# Questions to put to a nanobody that targets Ribonuclease VapC

Target, Ribonuclease VapC, numbered in sequence order: MTPLHEALRGIQSLALDSAPVIYFVEANPRYDAVVTEVFRQFVEGTIRGLTSVVTLTEVLVVPMRIGDSFLARAYRELLLNSTDFATVPVTSEIAIRAAELCARYGLRTPDALQIATALAHRCDAFLTNDARLKQVDAVRVLVLDDLAEEVSGD

Starting nanobody, numbered straight along the chain rather than by an antibody scheme: QVQLQESGGGLVQAGGSLRLSCAASGNTRRIVLMGWYRQAPGKERELVASIGTRGSTDYADSVKGRFTISRDNAKNTVYLQMNSLKPEDTAVYYCAAADVLRLLLKGSGPEAYNYWGQGTQVTVSS

Folding the sequences together gives this model.
């Protein structure tokens, strides 16, 4: 376990896949402390946060399937209307880069699109909870299961 | 979820001082910004002062140099020290808090504050 503040040292921009977004919106008991601190740094302007529009699709599937319109709205508001957390499109340049990543590392297409988005936007790191993505050496990959945030009562 | 309890209001003569307190309780982990708003009769609610968890402060121009906001993180309490009070400071003073999600969605304006206290009356007589 690495302290979150050590892992984020020197990072000015961070791309997220869908898992950190889900854990933040749904306040996942295991990951909430870490992801809340990540989003706090976006709000405070110390780190610029972004994700691919692929995240929007991925987070809406379950709420739409079960008819949870409140949760679906919460995801749409965060991803489309945030002032300090951007959802960015998949351009043809990003799509081509994702194909290269799939070919080189054997990634699933959604994972490759997320990482290609981080690369196109020159992010300092990519935050995920899929440890297999650490194999990609083109970007610094941070895995949520490797991170700890000290919970303070003061 | 989050409850805000104000105290310290009252009647004071012009030139006098008051200290307002606002204690936050409940699930305060996600609170990033706390502050004071005031509303005089017939006027819109306006920001007086705000303070972030790292101690950054912001003040309305009308109170700069006279009011000081501070925070006791151990008690989850913010204070507003009001010195050199004027009759135009007469208002209901509301404690407010903003969580991280709300700041992401709304920015730092009044719409970001999703928790509000009941208000405490401050009356400054001439």
């Amino acid at each position: 376990m690495t302290p979150l503040h050590e892992a984020l040292r020197g990072i000015q921009s961070l791309a997220l896949d869908s898992a950190p977004v889900i854990y933040f919106v749904e306040a996942n008991p295991r990951y909430d402390a870490v992801v809340t601190e990540v989003f706090r740094q976006f709000v405070e302007g110390t780190i610029r946060g972004l994700t691919s529009v692929v995240t929007l699709t991925e987070v809406l599937v379950v709420p739409m399937r079960i008819g949870d319109s409140f949760l679906a709205r919460a995801y749409r508001e965060l991803l489309l209307n945030s002032t300090d957390f951007a959802t960015v499109p998949v351009t043809s340049e990003i799509a081509i880069r994702a194909a290269e990543l799939c070919a080189r590392y054997g990634l699933r297409t959604p994972d490759a699109l997320q990482i290609a988005t981080a690369l196109a936007h020159r992010c300092d790191a990519f935050l995920t909870n899929d440890a297999r993505l650490k194999q990609v050496d083109a970007v610094r990959v941070l895995v949520l299961d490797d991170l700890a945030e000290e919970v303070s009562g003061d | 979820q989050v409850q805000l309890q104000e105290s310290g209001g009252g009647l004071v003569q012009a030139g006098g001082s008051l200290r307002l307190s606002c204690a936050a309780s409940g699930n305060t982990r996600r609170i990033v910004l706390m502050g004071w708003y005031r509303q005089a009769p017939g006027k819109e609610r306006e920001l007086v002062a705000s303070i972030g968890t790292r101690g950054s402060t912001d003040y309305a121009d009308s109170v700069k140099g006279r009011f000081t906001i501070s925070r006791d993180n151990a008690k989850n309490t913010v204070y507003l020290q009001m010195n050199s009070l004027k009759p135009e400071d007469t208002a209901v003073y509301y404690c407010a808090a903003a969580d991280v999600l709300r700041l992401l969605l709304k920015g730092s304006g009044p719409e970001a504050y999703n928790y509000w206290g009941q208000g405490t009356q401050v009356t400054v007589s001439s």

Nothing here has been measured in a lab: the structures come from a prediction model, and each effect is called from how that model scores the interface.

## Step 1: V32D

How does V32D, in the binder's CDR1 loop, look for binding?

Prediction: Promising; binding improves, and the mutation joins the working design. The binder's V32 rests against the target's R40. D32 keeps that contact and adds a salt bridge to R40, though it also sits near E44, which shares its negative charge. A likely reason for the gain is that an acid suits this charged neighborhood better than a greasy valine does.

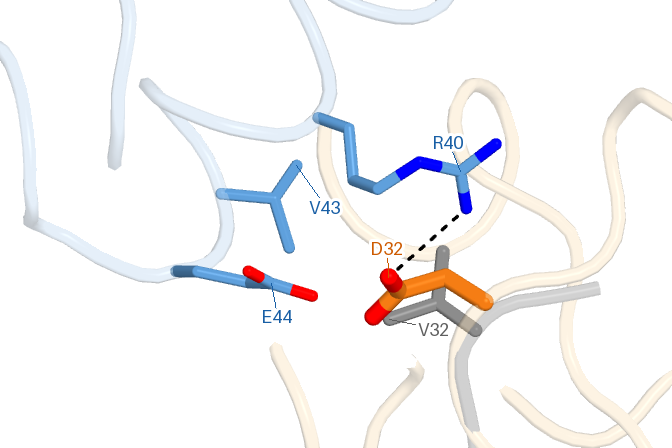
Close-up of V32D with the target's R40, V43 and E44; the old side chain is gray, the new one orange and the target's residues blue. In every panel, a dashed line is a polar contact in that particular model; the discussion ignores those that don't recur across predictions.

## Step 2: L103V

True or false: L103V, in the binder's CDR3 loop, makes the nanobody a weaker binder of the target.

Prediction: True, it becomes weaker, so L103 stays. Both the old leucine and the new valine lie against the target's V43, but the binder's D32 no longer packs against R40. Valine is the smaller of the two, so it probably fills the space beside V43 less well.

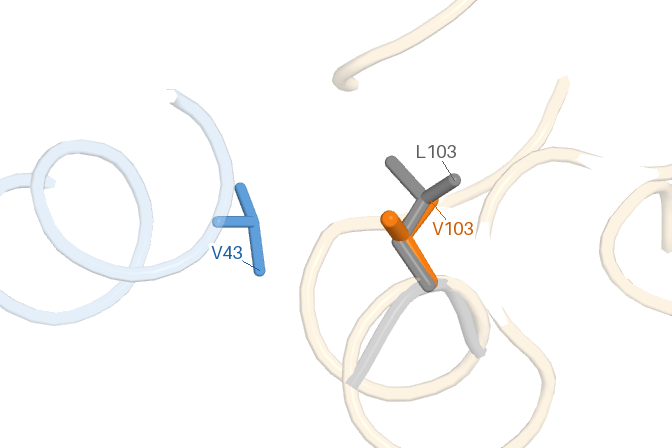
Close-up of L103V with the target's V43.

## Step 3: R30V

We are trying to decide which designs to keep, so may I ask whether the R30V variant, changed in CDR1, should bind the target worse than the working design?

Prediction: Yes, far worse, and R30 is kept. The binder's R30 hydrogen-bonds to the backbone of the target's F24, lies against F24's side, and forms a salt bridge with the target's D32. With V30 the model settles on no trustworthy arrangement, so there are no new contacts to read. Valine has no charge to offer D32, which is probably part of the loss.

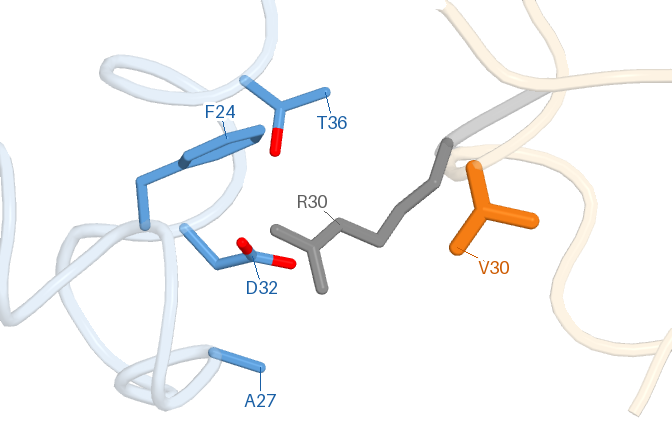
Close-up of R30V, the variant laid onto the earlier design's pose, with the target's F24, A27, D32 and T36.

## Step 4: G52L

True or false: with G52L, in the CDR2 loop, the binder no longer binds the target as well as the working design.

Prediction: False; it binds better now, and L52 is carried forward. The binder's G52 has no lasting contact with the target, whereas L52 packs against E44. The gain probably comes from giving a bare position a side chain large enough to reach the target.

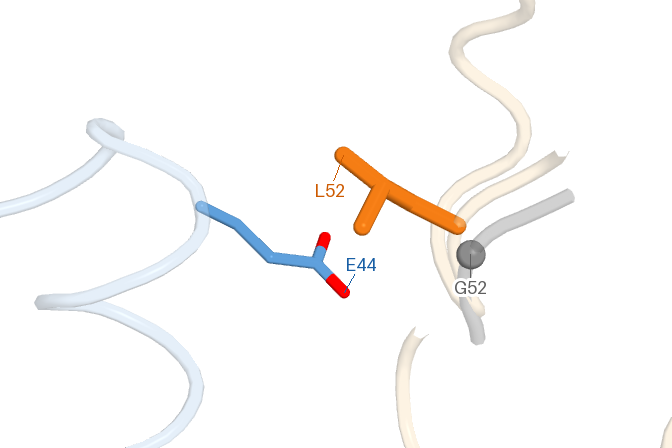
Close-up of G52L with the target's E44.

## Step 5: S56R

Real talk, is S56R, also in CDR2, bad news for binding?

Prediction: No, good news: binding rises, and R56 enters the working design. The binder's S56 makes no steady contact, and R56 only just reaches the target's E44. That is thin evidence for a cause, but a positive side chain near a negative one is plausibly helpful even at the edge of contact.

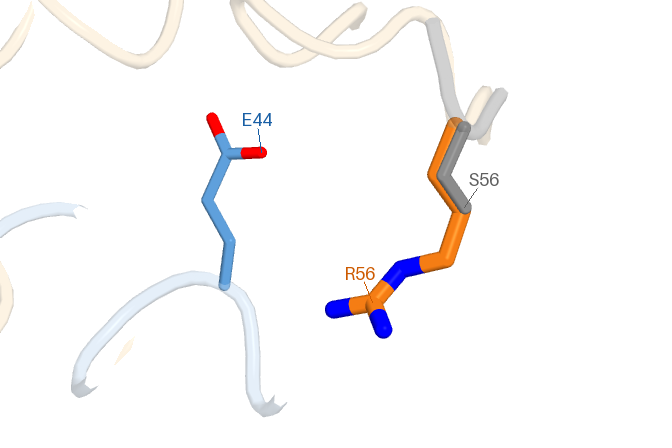
Close-up of S56R with the target's E44.

## Step 6: L52G and L103V

Does the pair L52G and L103V, one in CDR2 and one in CDR3, make this binder a better binder?

Prediction: No, a far worse one, and neither mutation is kept. G52 gives up the leucine's packing on the target's E44, while V103 still touches V43. Elsewhere, the binder's D32 loses its packing on R40 and E44, and T53 loses a hydrogen bond to R40; L105 gains a contact with L78. Both changes trim greasy bulk, which may explain the drop, but the pair cannot show how much each one costs.

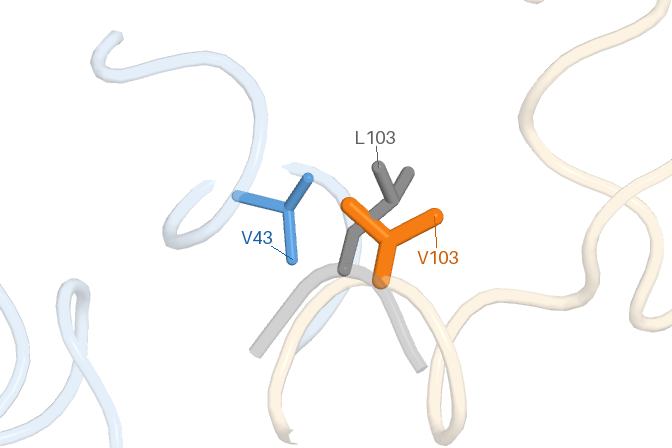
Close-up of L103V, from the step that pairs it with L52G, with the target's V43.

## Step 7: L105I and S108R

How does the pair L105I and S108R, both in CDR3, look for binding?

Prediction: Promising; binding improves, and both mutations are carried forward. The binder's L105 packs on the target's E77, while I105 touches both E77 and L78. R108 only grazes V43, where S108 had no steady contact. The neighboring L104 trades a backbone hydrogen bond with T83 for one to S82, and R54 loses its salt bridge with E44. The extra greasy contact with L78 may help, but since the two changes arrive together, neither can claim the gain.

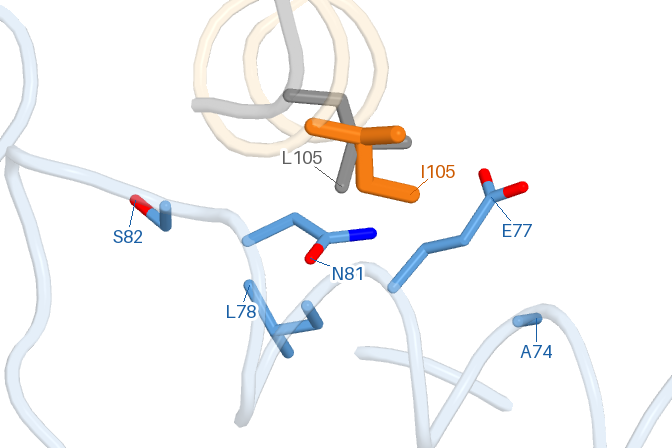
Close-up of L105I with the target's A74, E77, L78, N81 and S82.

## Step 8: I31L and R54V

True or false: the pair I31L and R54V, in CDR1 and CDR2, makes the nanobody a weaker binder of the target.

Prediction: True, it becomes weaker, and the working design stands. At both positions the binder's backbone keeps its hydrogen bond, from residue 31 to the target's R40 and from residue 54 to E44. V54 still packs on E44 but loses R54's contact with T46, and L52 comes away from E44. Losing a positive charge beside acidic E44 is one possible cost, though the pair leaves the blame unassigned.

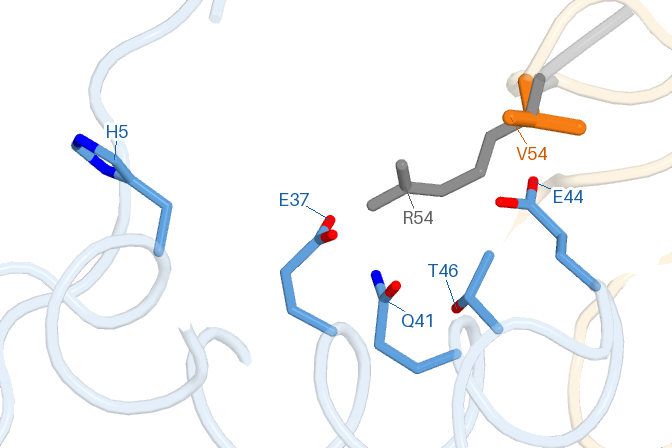
Close-up of R54V with the target's H5, E37, Q41, E44 and T46.

## Step 9: P110E

We are still deciding which designs to keep, so should the P110E variant, changed in CDR3, bind the target worse than the working design?

Prediction: No, about the same, so the working design keeps P110. Neither the proline nor the glutamate has a steady contact with the target. A side chain that stays clear of the interface would be expected to matter little.

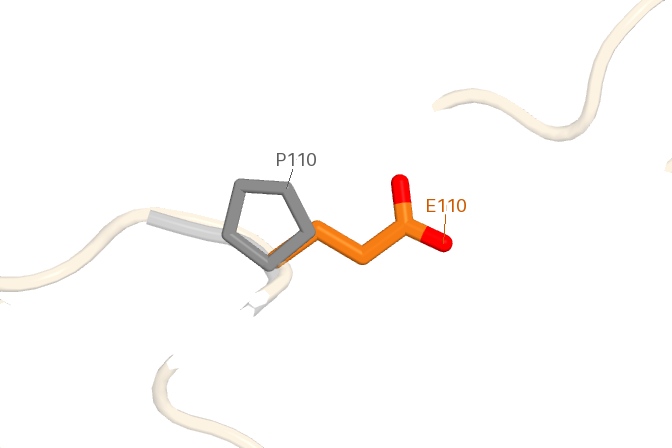
Close-up of P110E, with no target residue close enough to be drawn.

## Step 10: L52K

True or false: with L52K, in CDR2, the binder no longer binds the target as well as the working design.

Prediction: True, it binds less well, and L52 stays. K52 swaps the leucine's packing on the target's E44 for a salt bridge with that same residue, which sounds like a good trade. Yet the neighboring T53 loses its packing on R40 and its backbone hydrogen bond to E44, and D32 no longer packs on E44. These losses may outweigh the new charge pair.

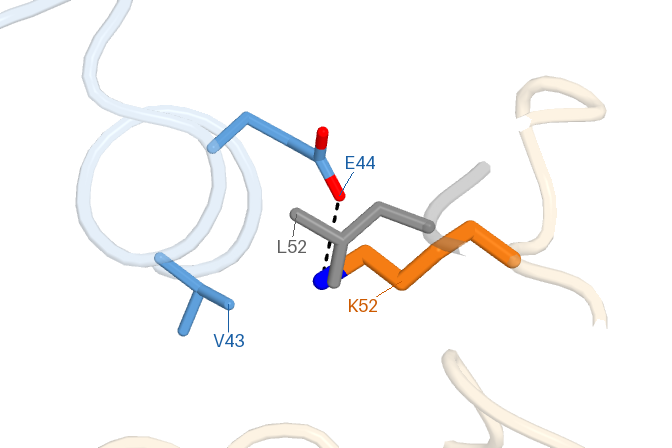
Close-up of L52K with the target's V43 and E44.

## Step 11: I31D

Real talk, is I31D, in CDR1, bad news for binding?

Prediction: Yes, binding suffers, and I31 remains. The backbone at this position bonds to the target's R40 before and after, and the binder's R30 even gains a hydrogen bond to T36. The listed contacts do not explain the loss.

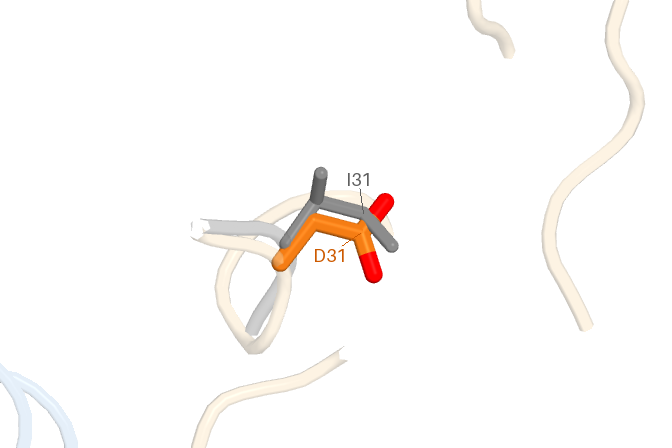
Close-up of I31D, with no target residue close enough to be drawn.

## Step 12: D32I

Does D32I, in CDR1, make this binder a better binder?

Prediction: No, a far worse one, so D32 stays. I32 touches the target's R40, V43 and E44, but it cannot form D32's salt bridge with R40. L52 also loses its packing on E44, even as R54 gains a salt bridge there. A bulky greasy side chain probably sits poorly between charged R40 and E44.

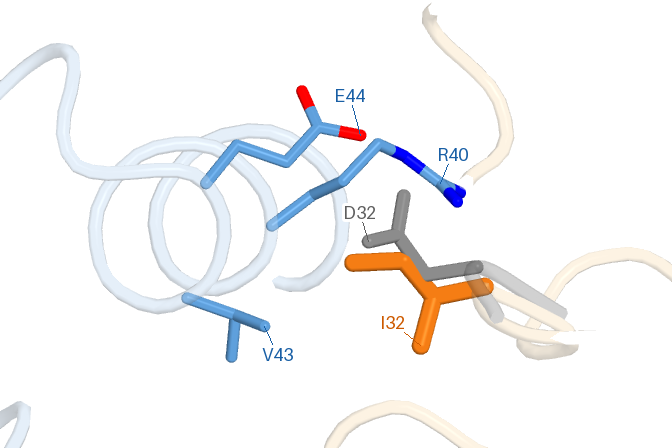
Close-up of D32I with the target's R40, V43 and E44.

## Step 13: R30L

How does R30L, in CDR1, look for binding?

Prediction: Poor; binding deteriorates, and R30 is kept. L30 only skims the target's D32, T36 and R40. Gone are the arginine's hydrogen bond to the backbone of F24, its packing on F24 and its salt bridge with D32. An uncharged side chain cannot replace that charge pairing, a likely source of the loss.

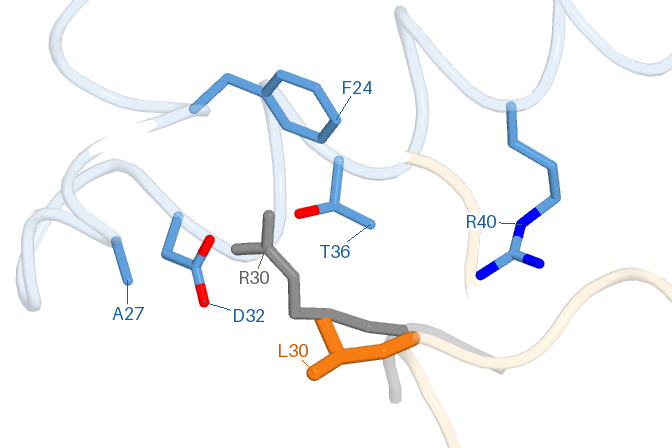
Close-up of R30L with the target's F24, A27, D32, T36 and R40.

## Step 14: D32G

True or false: D32G, in CDR1, makes the nanobody a weaker binder of the target.

Prediction: False; its binding barely shifts, and the working design keeps D32. G32 hardly touches the target's R40, and the salt bridge there is lost. So is the closeness of two negative charges, the binder's D32 and the target's E44, which may offset the loss. Elsewhere, R54 gains a salt bridge with E37.

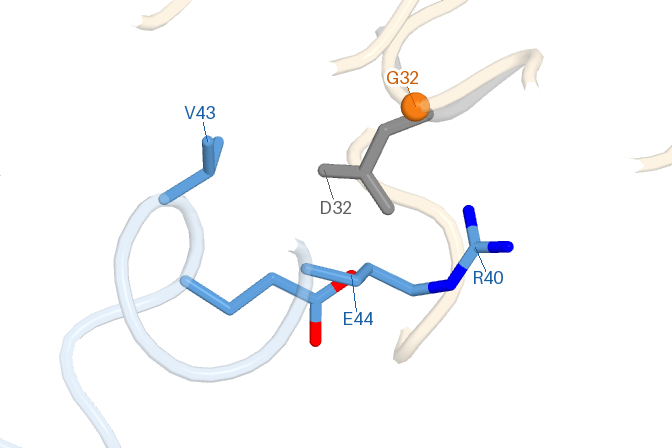
Close-up of D32G with the target's R40, V43 and E44.

## Step 15: R30E

May I ask, before we choose what to keep, whether the R30E variant, changed in CDR1, should bind the target worse than the working design?

Prediction: Yes, worse, and R30 stays. E30 loses the arginine's contacts with the target's F24 and T36, and it places a negative charge near D32, also negative. Repulsion where there was attraction is the likely trouble.

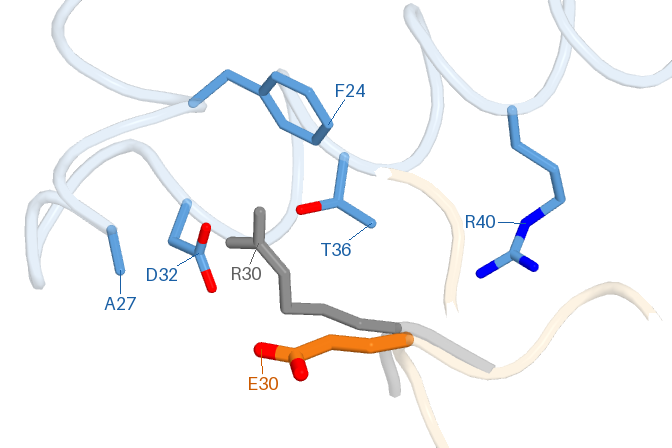
Close-up of R30E with the target's F24, A27, D32, T36 and R40.

## Step 16: V100D

True or false: with V100D, in CDR3, the binder no longer binds the target as well as the working design.

Prediction: True, it binds far less well, and V100 is retained. The valine packs on the target's F24, F39 and R40; D100 has no steady contact, and the whole binder shifts in the model. R30 loses its hydrogen bond to F24's backbone along the way. A charged acid is probably a poor partner for two aromatic rings.

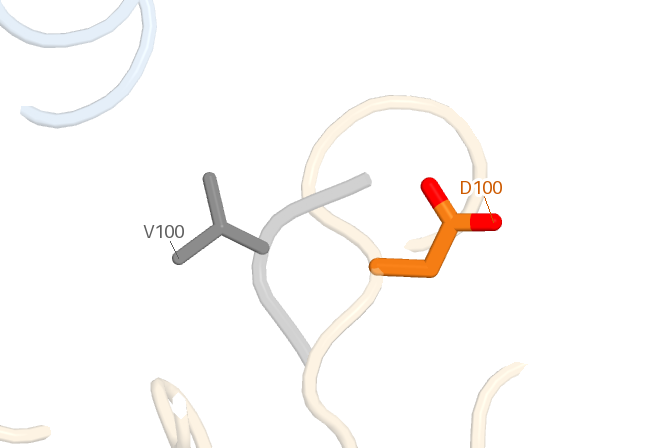
Close-up of V100D, the old binder laid onto the new pose, with no target residue close enough to be drawn.

## Step 17: R30F

Real talk, is R30F, in CDR1, bad news for binding?

Prediction: Yes, binding suffers, and the working design keeps R30. F30 packs on the target's T36 but loses the arginine's links to F24 and D32, while the binder's R29 comes away from A33. The aromatic ring adds bulk but no charge for D32, which probably matters here.

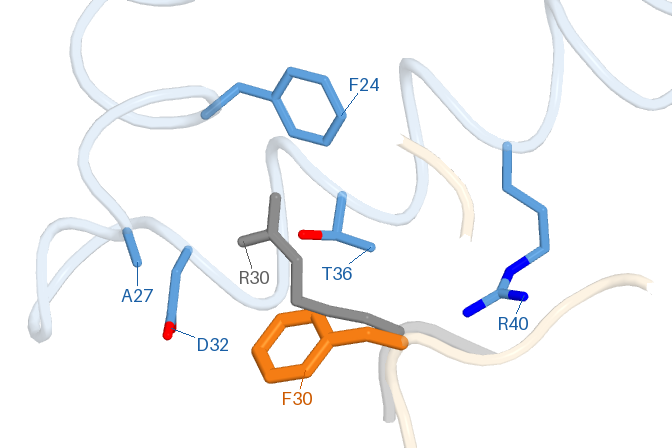
Close-up of R30F with the target's F24, A27, D32, T36 and R40.

## The design that comes out on top

The best design overall is the one reached at step 7, carrying V32D, G52L, S56R, L105I and S108R. It is predicted to bind far better than the starting nanobody.

Final nanobody: QVQLQESGGGLVQAGGSLRLSCAASGNTRRIDLMGWYRQAPGKERELVASILTRGRTDYADSVKGRFTISRDNAKNTVYLQMNSLKPEDTAVYYCAAADVLRLLIKGRGPEAYNYWGQGTQVTVSS

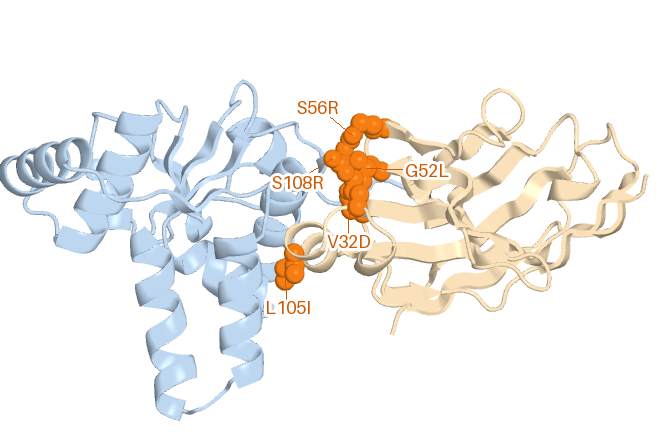
The whole final complex, target in pale blue and binder in pale orange, with the side chains that differ from the start shown as orange spheres.

## What this target wants from a binder

The predictions favor an arginine at binder position 30, facing the target's F24 and D32. Valine, leucine, glutamate and phenylalanine all do worse there, so neither bulk nor an aromatic ring makes up for its positive charge and hydrogen bonding.

In CDR3, they favor greasy side chains: V100 against F24 and F39, and L103 against V43. Avoid an acid at 100 and a trim to valine at 103. L104 touches several target residues but is never tested. I105 with R108 looks helpful as a pair, with the credit unshared.

Position 32, beside R40 and E44, favors aspartate over valine or isoleucine. Glycine does about as well, so avoiding greasy bulk may matter more than the salt bridge.

Near E44, leucine at 52 beats glycine and lysine, and arginine at 56 helps. Keeping I31 and R54 looks prudent: aspartate at 31 hurts, while the leucine at 31 and valine at 54 are tested only together. Position 110 tolerates a change to glutamate, with little to gain.